Biochemist: The target is adenine phosphoribosyltransferase from Microbacterium: MDETPGIPETYTAQMGSQHVTLPVIPVSEDLSIALMMVIDQPVSVIETAGRELAAHFAGAAPDIVVAPATLGIPVAIEVTRALGLDDYVILQKTRKVHLGDALEAPVHAITSTSSASLLLDRARLDDIRGRRVLFVDDVISTGSSSGAALALLEQAGADIVGVGALLAEGDGWPDALASYADRLFALGRIPLFPR

The starting nanobody, numbered sequentially along its chain, is: EVQLVESGGGLVRAGGSLRLSCAASLRDPDYIIRLMGWFRQDPGKEREFVAAIIMAYGYTSYPDSVKGRFTISKDNARNAVYLQMNNLKPEDTAVYYCAVRAGRTGRSGRGLYWGQGTQVTVSS

Here is the predicted structure of the unmutated complex.
Amino acid sequence: MDETPGIPETYTAQMGSQHVTLPVIPVSEDLSIALMMVIDQPVSVIETAGRELAAHFAGAAPDIVVAPATLGIPVAIEVTRALGLDDYVILQKTRKVHLGDALEAPVHAITSTSSASLLLDRARLDDIRGRRVLFVDDVISTGSSSGAALALLEQAGADIVGVGALLAEGDGWPDALASYADRLFALGRIPLFPR
Amino acid sequence: EVQLVESGGGLVRAGGSLRLSCAASLRDPDYIIRLMGWFRQDPGKEREFVAAIIMAYGYTSYPDSVKGRFTISKDNARNAVYLQMNNLKPEDTAVYYCAVRAGRTGRSGRGLYWGQGTQVTVSS
């Protein structure tokens, strides 16, 4: 037998009122994941998810939605719409100097690093400082990236009133986000698939 | 920039019903009412979310404590919302505040405009 028992080709996740079938793909010698690509989902799926995530946080009365680039952007848009807000803030990845030196055009591709480096545009500081911030993302996995984003927002003076995701993956995020445990919510859970 | 008129509170026996109303007046004709809703507050406690409706889309939100018993509805022509509260319980006793998010296109207003509150008392 060449296949490992217990690692399916797909995983169907509950995501609020919806079910999404995700491919299970290897990401290392020891791990497979159920891959949630928000950018490949129908508009109706993300609109419904955003509405349901916003409904959970409506009582916190957030002033502004913040999400990281890139897959958090569709989530931020639909959550913002469903909260009756009209703008949002995107945390961008660290720009290398040689990539950032081409600043003649609109947003250039953000380079990723092995570390979860995120940037808050200084022009948006007044939208964050002293405001009730709802942070959202597509998937929270280890919580390391979310934790870095939240630390940056707190440094900017945000009042973090919620931390939301479409899906929470694995078991690492509760420890990484322990200080937000009372205001953290995901529409669904997905397991890791050890190999 | 937003004036709110609330009505419909009062005393009712457990199991009864009340209907709250809130109408918003905008001083700036370019303002858009985006969200209207209700919070409630017991003395010495923080305000608790009760219901909200997005005026453009009709999306509604409720906490589990009132879901199935309370229904929010809107009238865009009057900039008004209504909260139908059925099967009322003593724990629903509170001051109910209308809340409104409004602003111009682009950077929407942050935070909520609040009404003066209307008392709802549910006797056992």

Structural biologist: All structures and outcomes here come from a structural model, so they are plausible predictions that remain unverified by measurement.

Biochemist: What does Arg107→Lys do in the nanobody's CDR3?

Structural biologist: It is predicted to improve binding, and this variant becomes the parent. Arginine forms salt bridges with target Asp87 and Asp127 but lies against the similarly charged Arg124. Lysine only grazes target Asp86 in this model, while binder Ser108 gains a hydrogen bond to Asp87. Relief of repulsion may contribute.

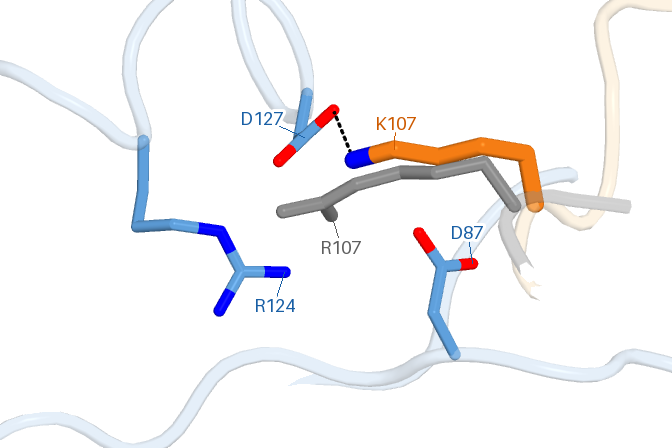
Arg107→Lys beside target Asp87, Arg124 and Asp127, with the old side chain gray, the new one orange and target residues blue. These views use one predicted model apiece and draw its polar contacts as dashes; the text counts only contacts that most of the models share.

Biochemist: And Arg101→Met, also in CDR3?

Structural biologist: Predicted affinity decreases sharply. Arginine hydrogen-bonds to the backbone of target Pro62, pairs with Asp63 and rests against Leu85. With methionine, the model finds no reliable binding arrangement, suggesting that a greasy chain cannot replace those polar interactions.

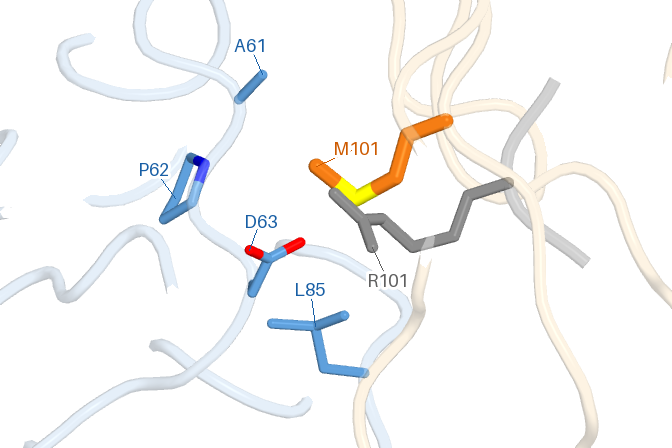
Arg101→Met with target Ala61, Pro62, Asp63 and Leu85.

Biochemist: What about Tyr31→Leu/Thr105→Tyr, in CDR1 and CDR3?

Structural biologist: The pair is predicted to boost binding greatly, giving a new parent. Position 31 has no persistent target contact either way, and position 105 just brushes target Asp86 before and after. The contacts don't explain the gain, and neither mutation can be credited alone.

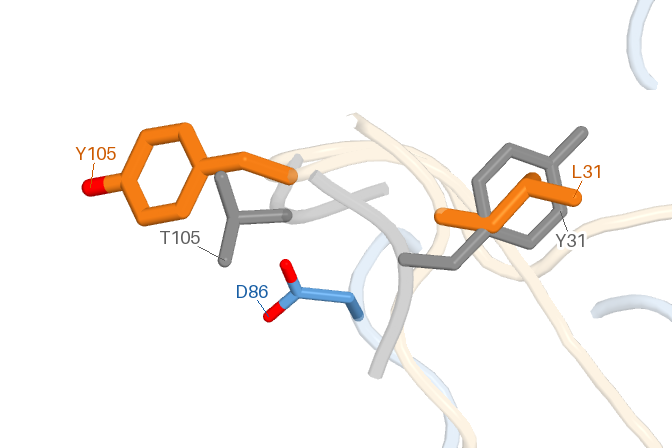
Tyr31→Leu/Thr105→Tyr with target Asp86.

Biochemist: How does Tyr59→Phe fare in CDR2?

Structural biologist: Predicted affinity is essentially unchanged, so the parent keeps tyrosine. Both rings lie against the target's helical residues Arg51 and Ala82, which suggests the hydroxyl is dispensable.

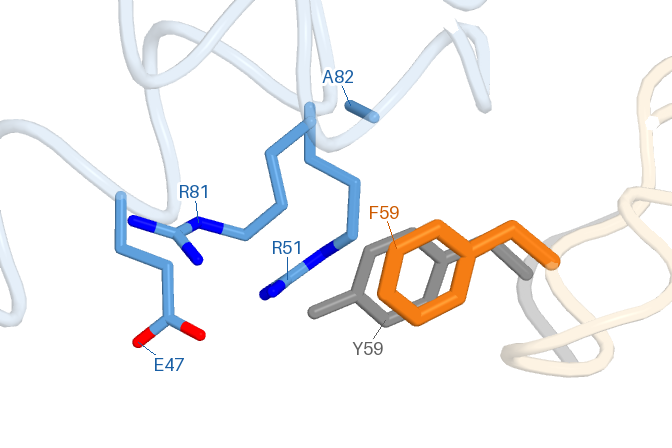
Tyr59→Phe with target Glu47, Arg51, Arg81 and Ala82.

Biochemist: Suppose we take Ala56→Ser in CDR2 and restore arginine, making Ala56→Ser/Lys107→Arg?

Structural biologist: That is predicted to impair binding severely. Neither residue at 56 holds a target contact. In the current parent, Lys107 does form salt bridges with target Asp87 and Asp127, and arginine keeps them. The loss agrees with the earlier preference for lysine, but the contacts don't account for it, and serine may share responsibility.

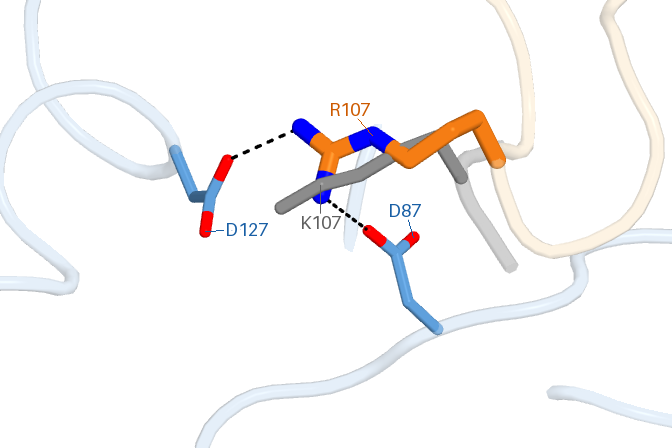
Lys107→Arg with target Asp87 and Asp127.

Biochemist: What happens with Tyr57→Ser in CDR2?

Structural biologist: Binding is predicted to stay about the same, and the parent stands. Tyrosine leans on target Arg81, whereas serine makes no lasting contact, so that packing apparently contributes little.

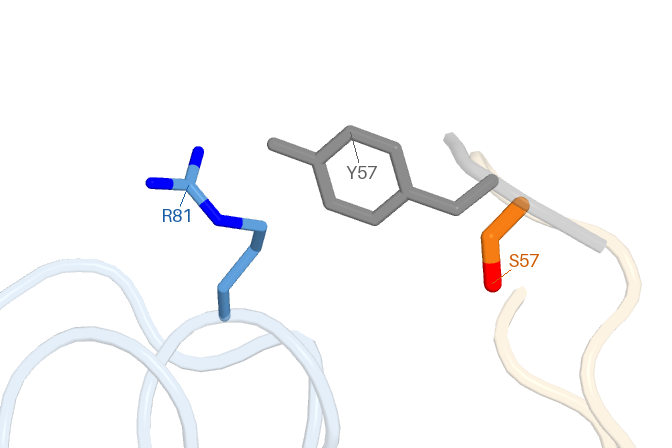
Tyr57→Ser with target Arg81.

Biochemist: And Arg110→Gly in CDR3?

Structural biologist: It is predicted to diminish binding greatly. Arginine hydrogen-bonds to the backbone of target Gly130 and lies along Arg131, despite their like charges. Glycine merely skims Asp63 and Arg131. Binder Ser108 trades its contact with target Leu85 for others with Asp87 and Asp127, and Lys107 loses its salt bridges. Arg110 may therefore help hold the loop in position.

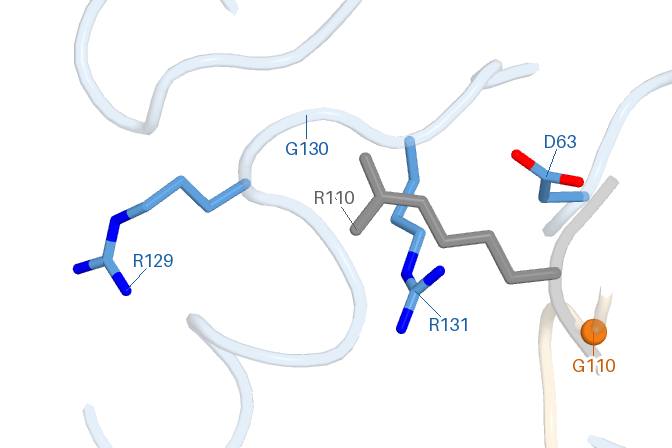
Arg110→Gly with target Asp63, Arg129, Gly130 and Arg131.

Biochemist: What comes of Tyr57→Phe/Leu112→Asp, in CDR2 and CDR3?

Structural biologist: Predicted affinity decreases steeply. The parent's Tyr57 touches target Arg81 and its Leu112 sits against Ala61, but the variant has no dependable modelled placement. Since position 57 tolerates serine, I suspect the aspartate, which puts a charge at a nonpolar contact. The pair doesn't isolate it, though.

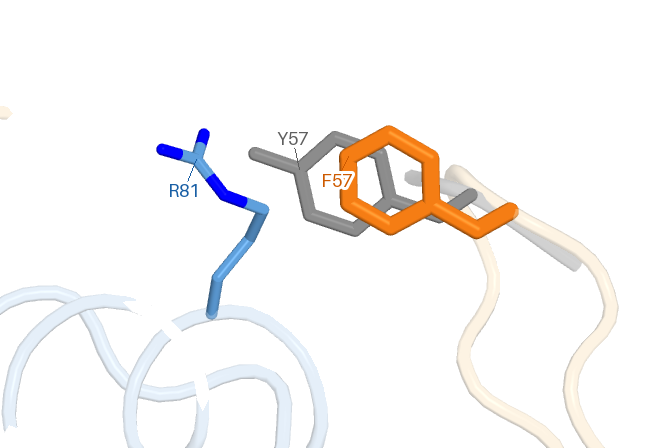
Tyr57→Phe with target Arg81.

Biochemist: How about Leu35→Tyr/Tyr59→Val, in CDR1 and CDR2?

Structural biologist: Together they are predicted to impair binding. Leu35 grazes target Leu83, and tyrosine adds only glancing contacts with Ala61 and Leu85. Valine at 59 gives up the ring's packing against target Arg51 and Ala82. Its shorter reach is a plausible cause, although either mutation could contribute.

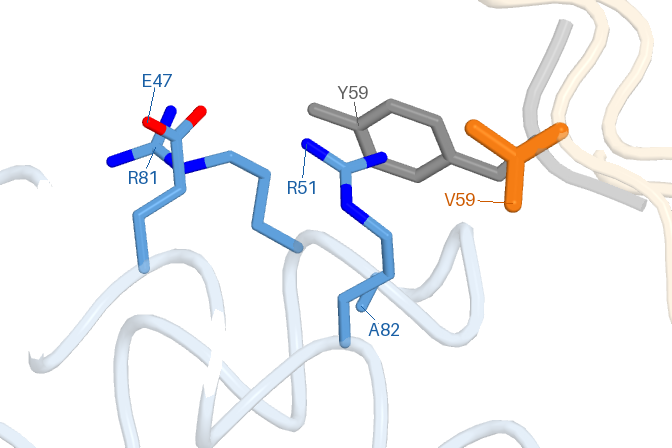
Tyr59→Val with target Glu47, Arg51, Arg81 and Ala82.

Biochemist: What does reversing a charge with Lys107→Glu do?

Structural biologist: It is predicted to diminish binding drastically. The salt bridges to target Asp87 and Asp127 disappear, and glutamate scarcely reaches Asp86, probably because this acidic patch repels it. Binder Arg110 picks up Asp87, but Arg101 loses its bonds to target Ala61 and Asp63, so the disturbance spreads.

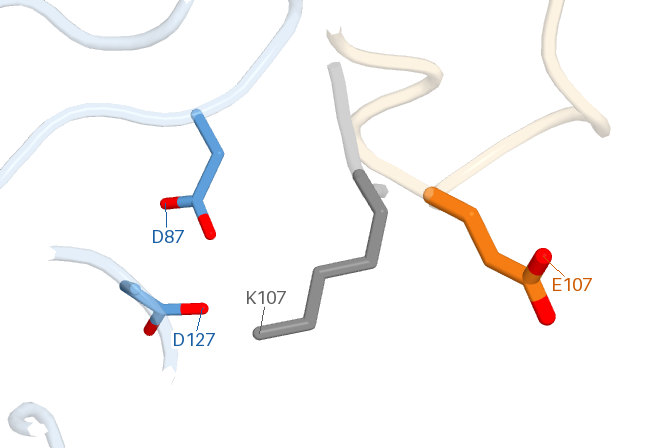
Lys107→Glu with target Asp87 and Asp127.

Biochemist: And Tyr59→Asp?

Structural biologist: Predicted affinity decreases greatly. Aspartate forms a salt bridge with target Arg51 but loses the ring's contact with Ala82. Elsewhere, binder Ile54 leaves target Leu83, and Gly109 loses its backbone hydrogen bond to Arg131. Given that phenylalanine is tolerated, broad aromatic packing seems worth more here than a charge pair.

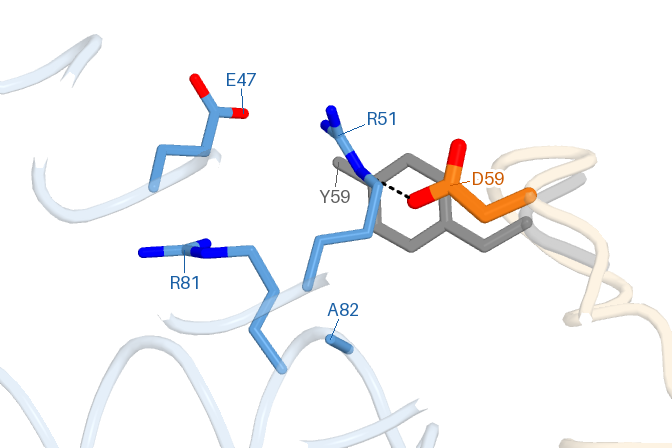
Tyr59→Asp with target Glu47, Arg51, Arg81 and Ala82.

Biochemist: What about trimming a CDR2 side chain with Ile54→Val?

Structural biologist: This is predicted to boost binding, and the variant takes over as parent. Both side chains nestle against target Leu83 and Gly84. Valine, one carbon smaller, might fit more comfortably, but the unchanged contacts offer no firm explanation.

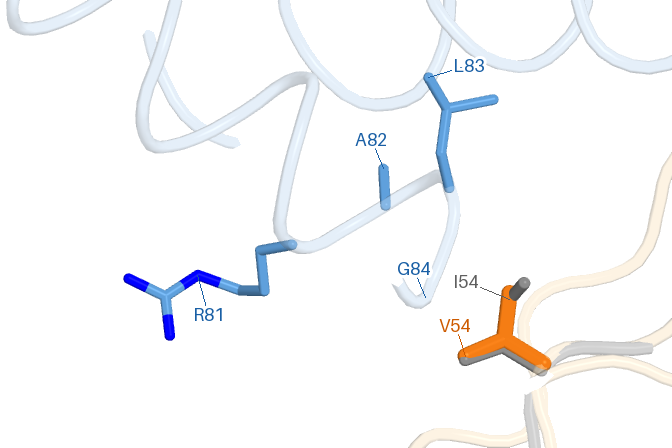
Ile54→Val with target Arg81, Ala82, Leu83 and Gly84.

Biochemist: And the similar trim Leu112→Val?

Structural biologist: Predicted affinity decreases. Leucine reaches target Ala61, while valine has no stable contact. The position seems to need a nonpolar side chain of sufficient length, which also fits the suspicion about aspartate there.

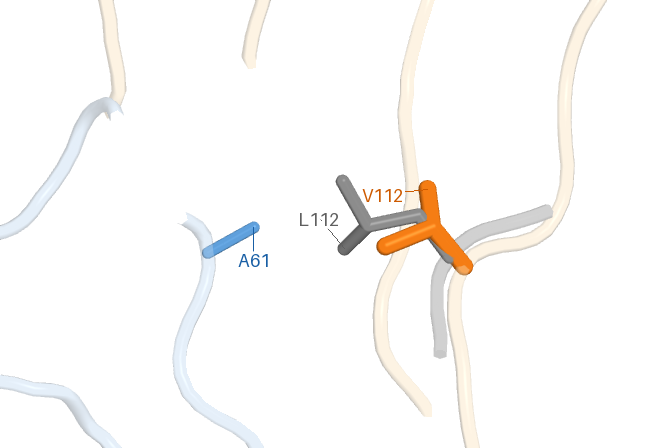
Leu112→Val with target Ala61.

Biochemist: How does Arg34→His/Ser108→Asn behave, in CDR1 and CDR3?

Structural biologist: The combination is predicted to diminish binding. Arg34 lies against target Gly84 and forms a salt bridge with Asp86; histidine, shorter and mostly neutral, just brushes Gly84. Asparagine keeps serine's contact with target Leu85 and its bonds to the Asp86 and Asp87 backbone, and adds Asp63's backbone, but drops the hydrogen bond to Asp87's side chain. Binder Lys107 also loses Asp87, and Val54 loses Leu83. The missing salt bridges could matter, but the mutations' effects cannot be separated.

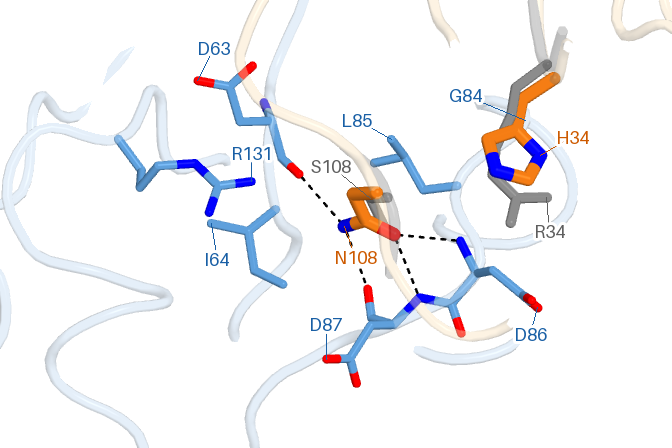
Arg34→His/Ser108→Asn with target Asp63, Gly84, Leu85, Asp86 and Asp87.

Biochemist: What about Tyr59→Phe/Ser108→Pro?

Structural biologist: Binding is predicted to be impaired. Phenylalanine keeps the packing on target Arg51 and Ala82 and adds Arg81, but lacks the hydrogen bond to Glu47 that tyrosine makes in this parent. Proline touches target Asp86 and Asp87 yet has neither a hydroxyl nor a backbone NH to donate serine's hydrogen bonds. Binder Gly106 loses its bond to Asp86, and Arg110 replaces Lys107 at Asp87. Phenylalanine alone is neutral in an earlier parent, so proline is the likelier cause.

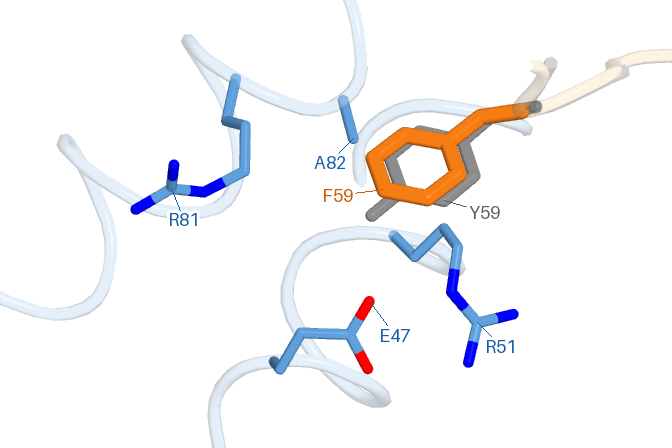
Tyr59→Phe with target Glu47, Arg51, Arg81 and Ala82.

Biochemist: And Lys107→Ser?

Structural biologist: Predicted affinity decreases. Serine hardly meets target Asp86 and Asp87, and lysine's salt bridges to Asp87 and Asp127 are gone. The drop is milder than with glutamate in the earlier parent, consistent with losing attraction without adding repulsion.

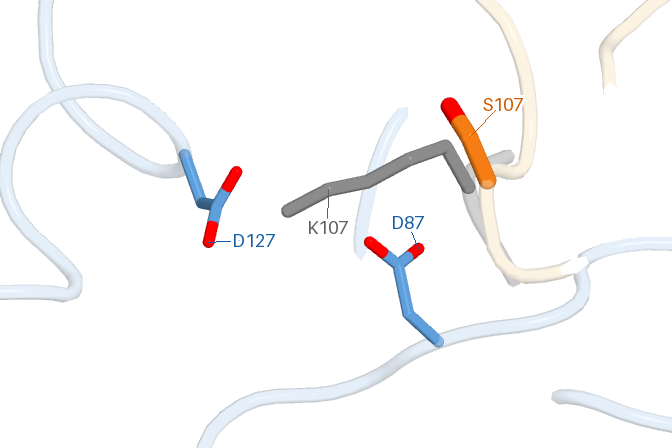
Lys107→Ser with target Asp87 and Asp127.

Biochemist: What does Gly111→Asp do in CDR3?

Structural biologist: It is predicted to impair binding heavily. Aspartate gains a salt bridge with target Arg131 but sacrifices glycine's backbone hydrogen bond to Asp63. Binder Arg110 picks up target Asp63 and Asp87, while Arg101 and Gly106 lose their bonds to Ala61 and Asp86. Adding an acidic side chain so near Asp63 probably reshapes the loop.

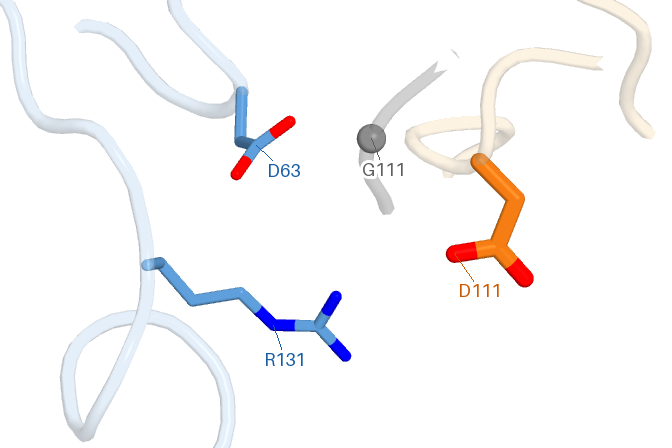
Gly111→Asp with target Asp63 and Arg131.

Biochemist: Which design comes out best overall?

Structural biologist: The parent carrying Tyr31→Leu/Ile54→Val/Thr105→Tyr/Arg107→Lys. Its predicted affinity is far above that of the start, and its interface is modelled with confidence.

Its sequence is: EVQLVESGGGLVRAGGSLRLSCAASLRDPDLIIRLMGWFRQDPGKEREFVAAIVMAYGYTSYPDSVKGRFTISKDNARNAVYLQMNNLKPEDTAVYYCAVRAGRYGKSGRGLYWGQGTQVTVSS

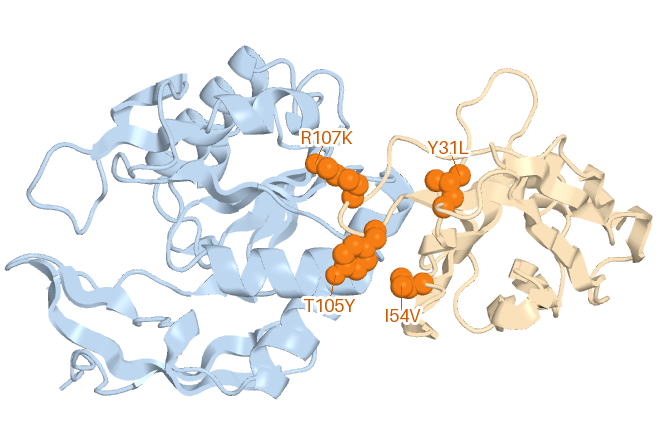
The final complex, with the target pale blue, the binder pale orange and side chains that differ from the start as orange spheres.

Biochemist: So what does this target want from a binder?

Structural biologist: The predictions favor positive side chains facing its acidic residues: binder Arg101 at target Asp63, Lys107 at Asp87 and Asp127, and probably Arg34 at Asp86. Lysine is preferred to arginine at 107. They also favor keeping Arg110 against target Arg131 and preserving the CDR3 hydrogen bonds, with glycine at 111 and probably serine at 108.

For packing, they favor an aromatic ring at binder position 59 against target Arg51 and Ala82, valine at 54 against Leu83 and Gly84, and leucine at 112 reaching Ala61. Binder Phe49 and Ser61 add contacts with target Ala58 and Ala55, though their importance is untested. Position 57 appears tolerant, and Leu31 with Tyr105 is favored as a pair for reasons that remain unclear.

The predictions argue against removing the arginines at 101 and 110, shortening Leu112, or placing acids at 59, 107 or 111. Even a new salt bridge to a target arginine can leave predicted affinity much lower when it displaces packing or backbone hydrogen bonds.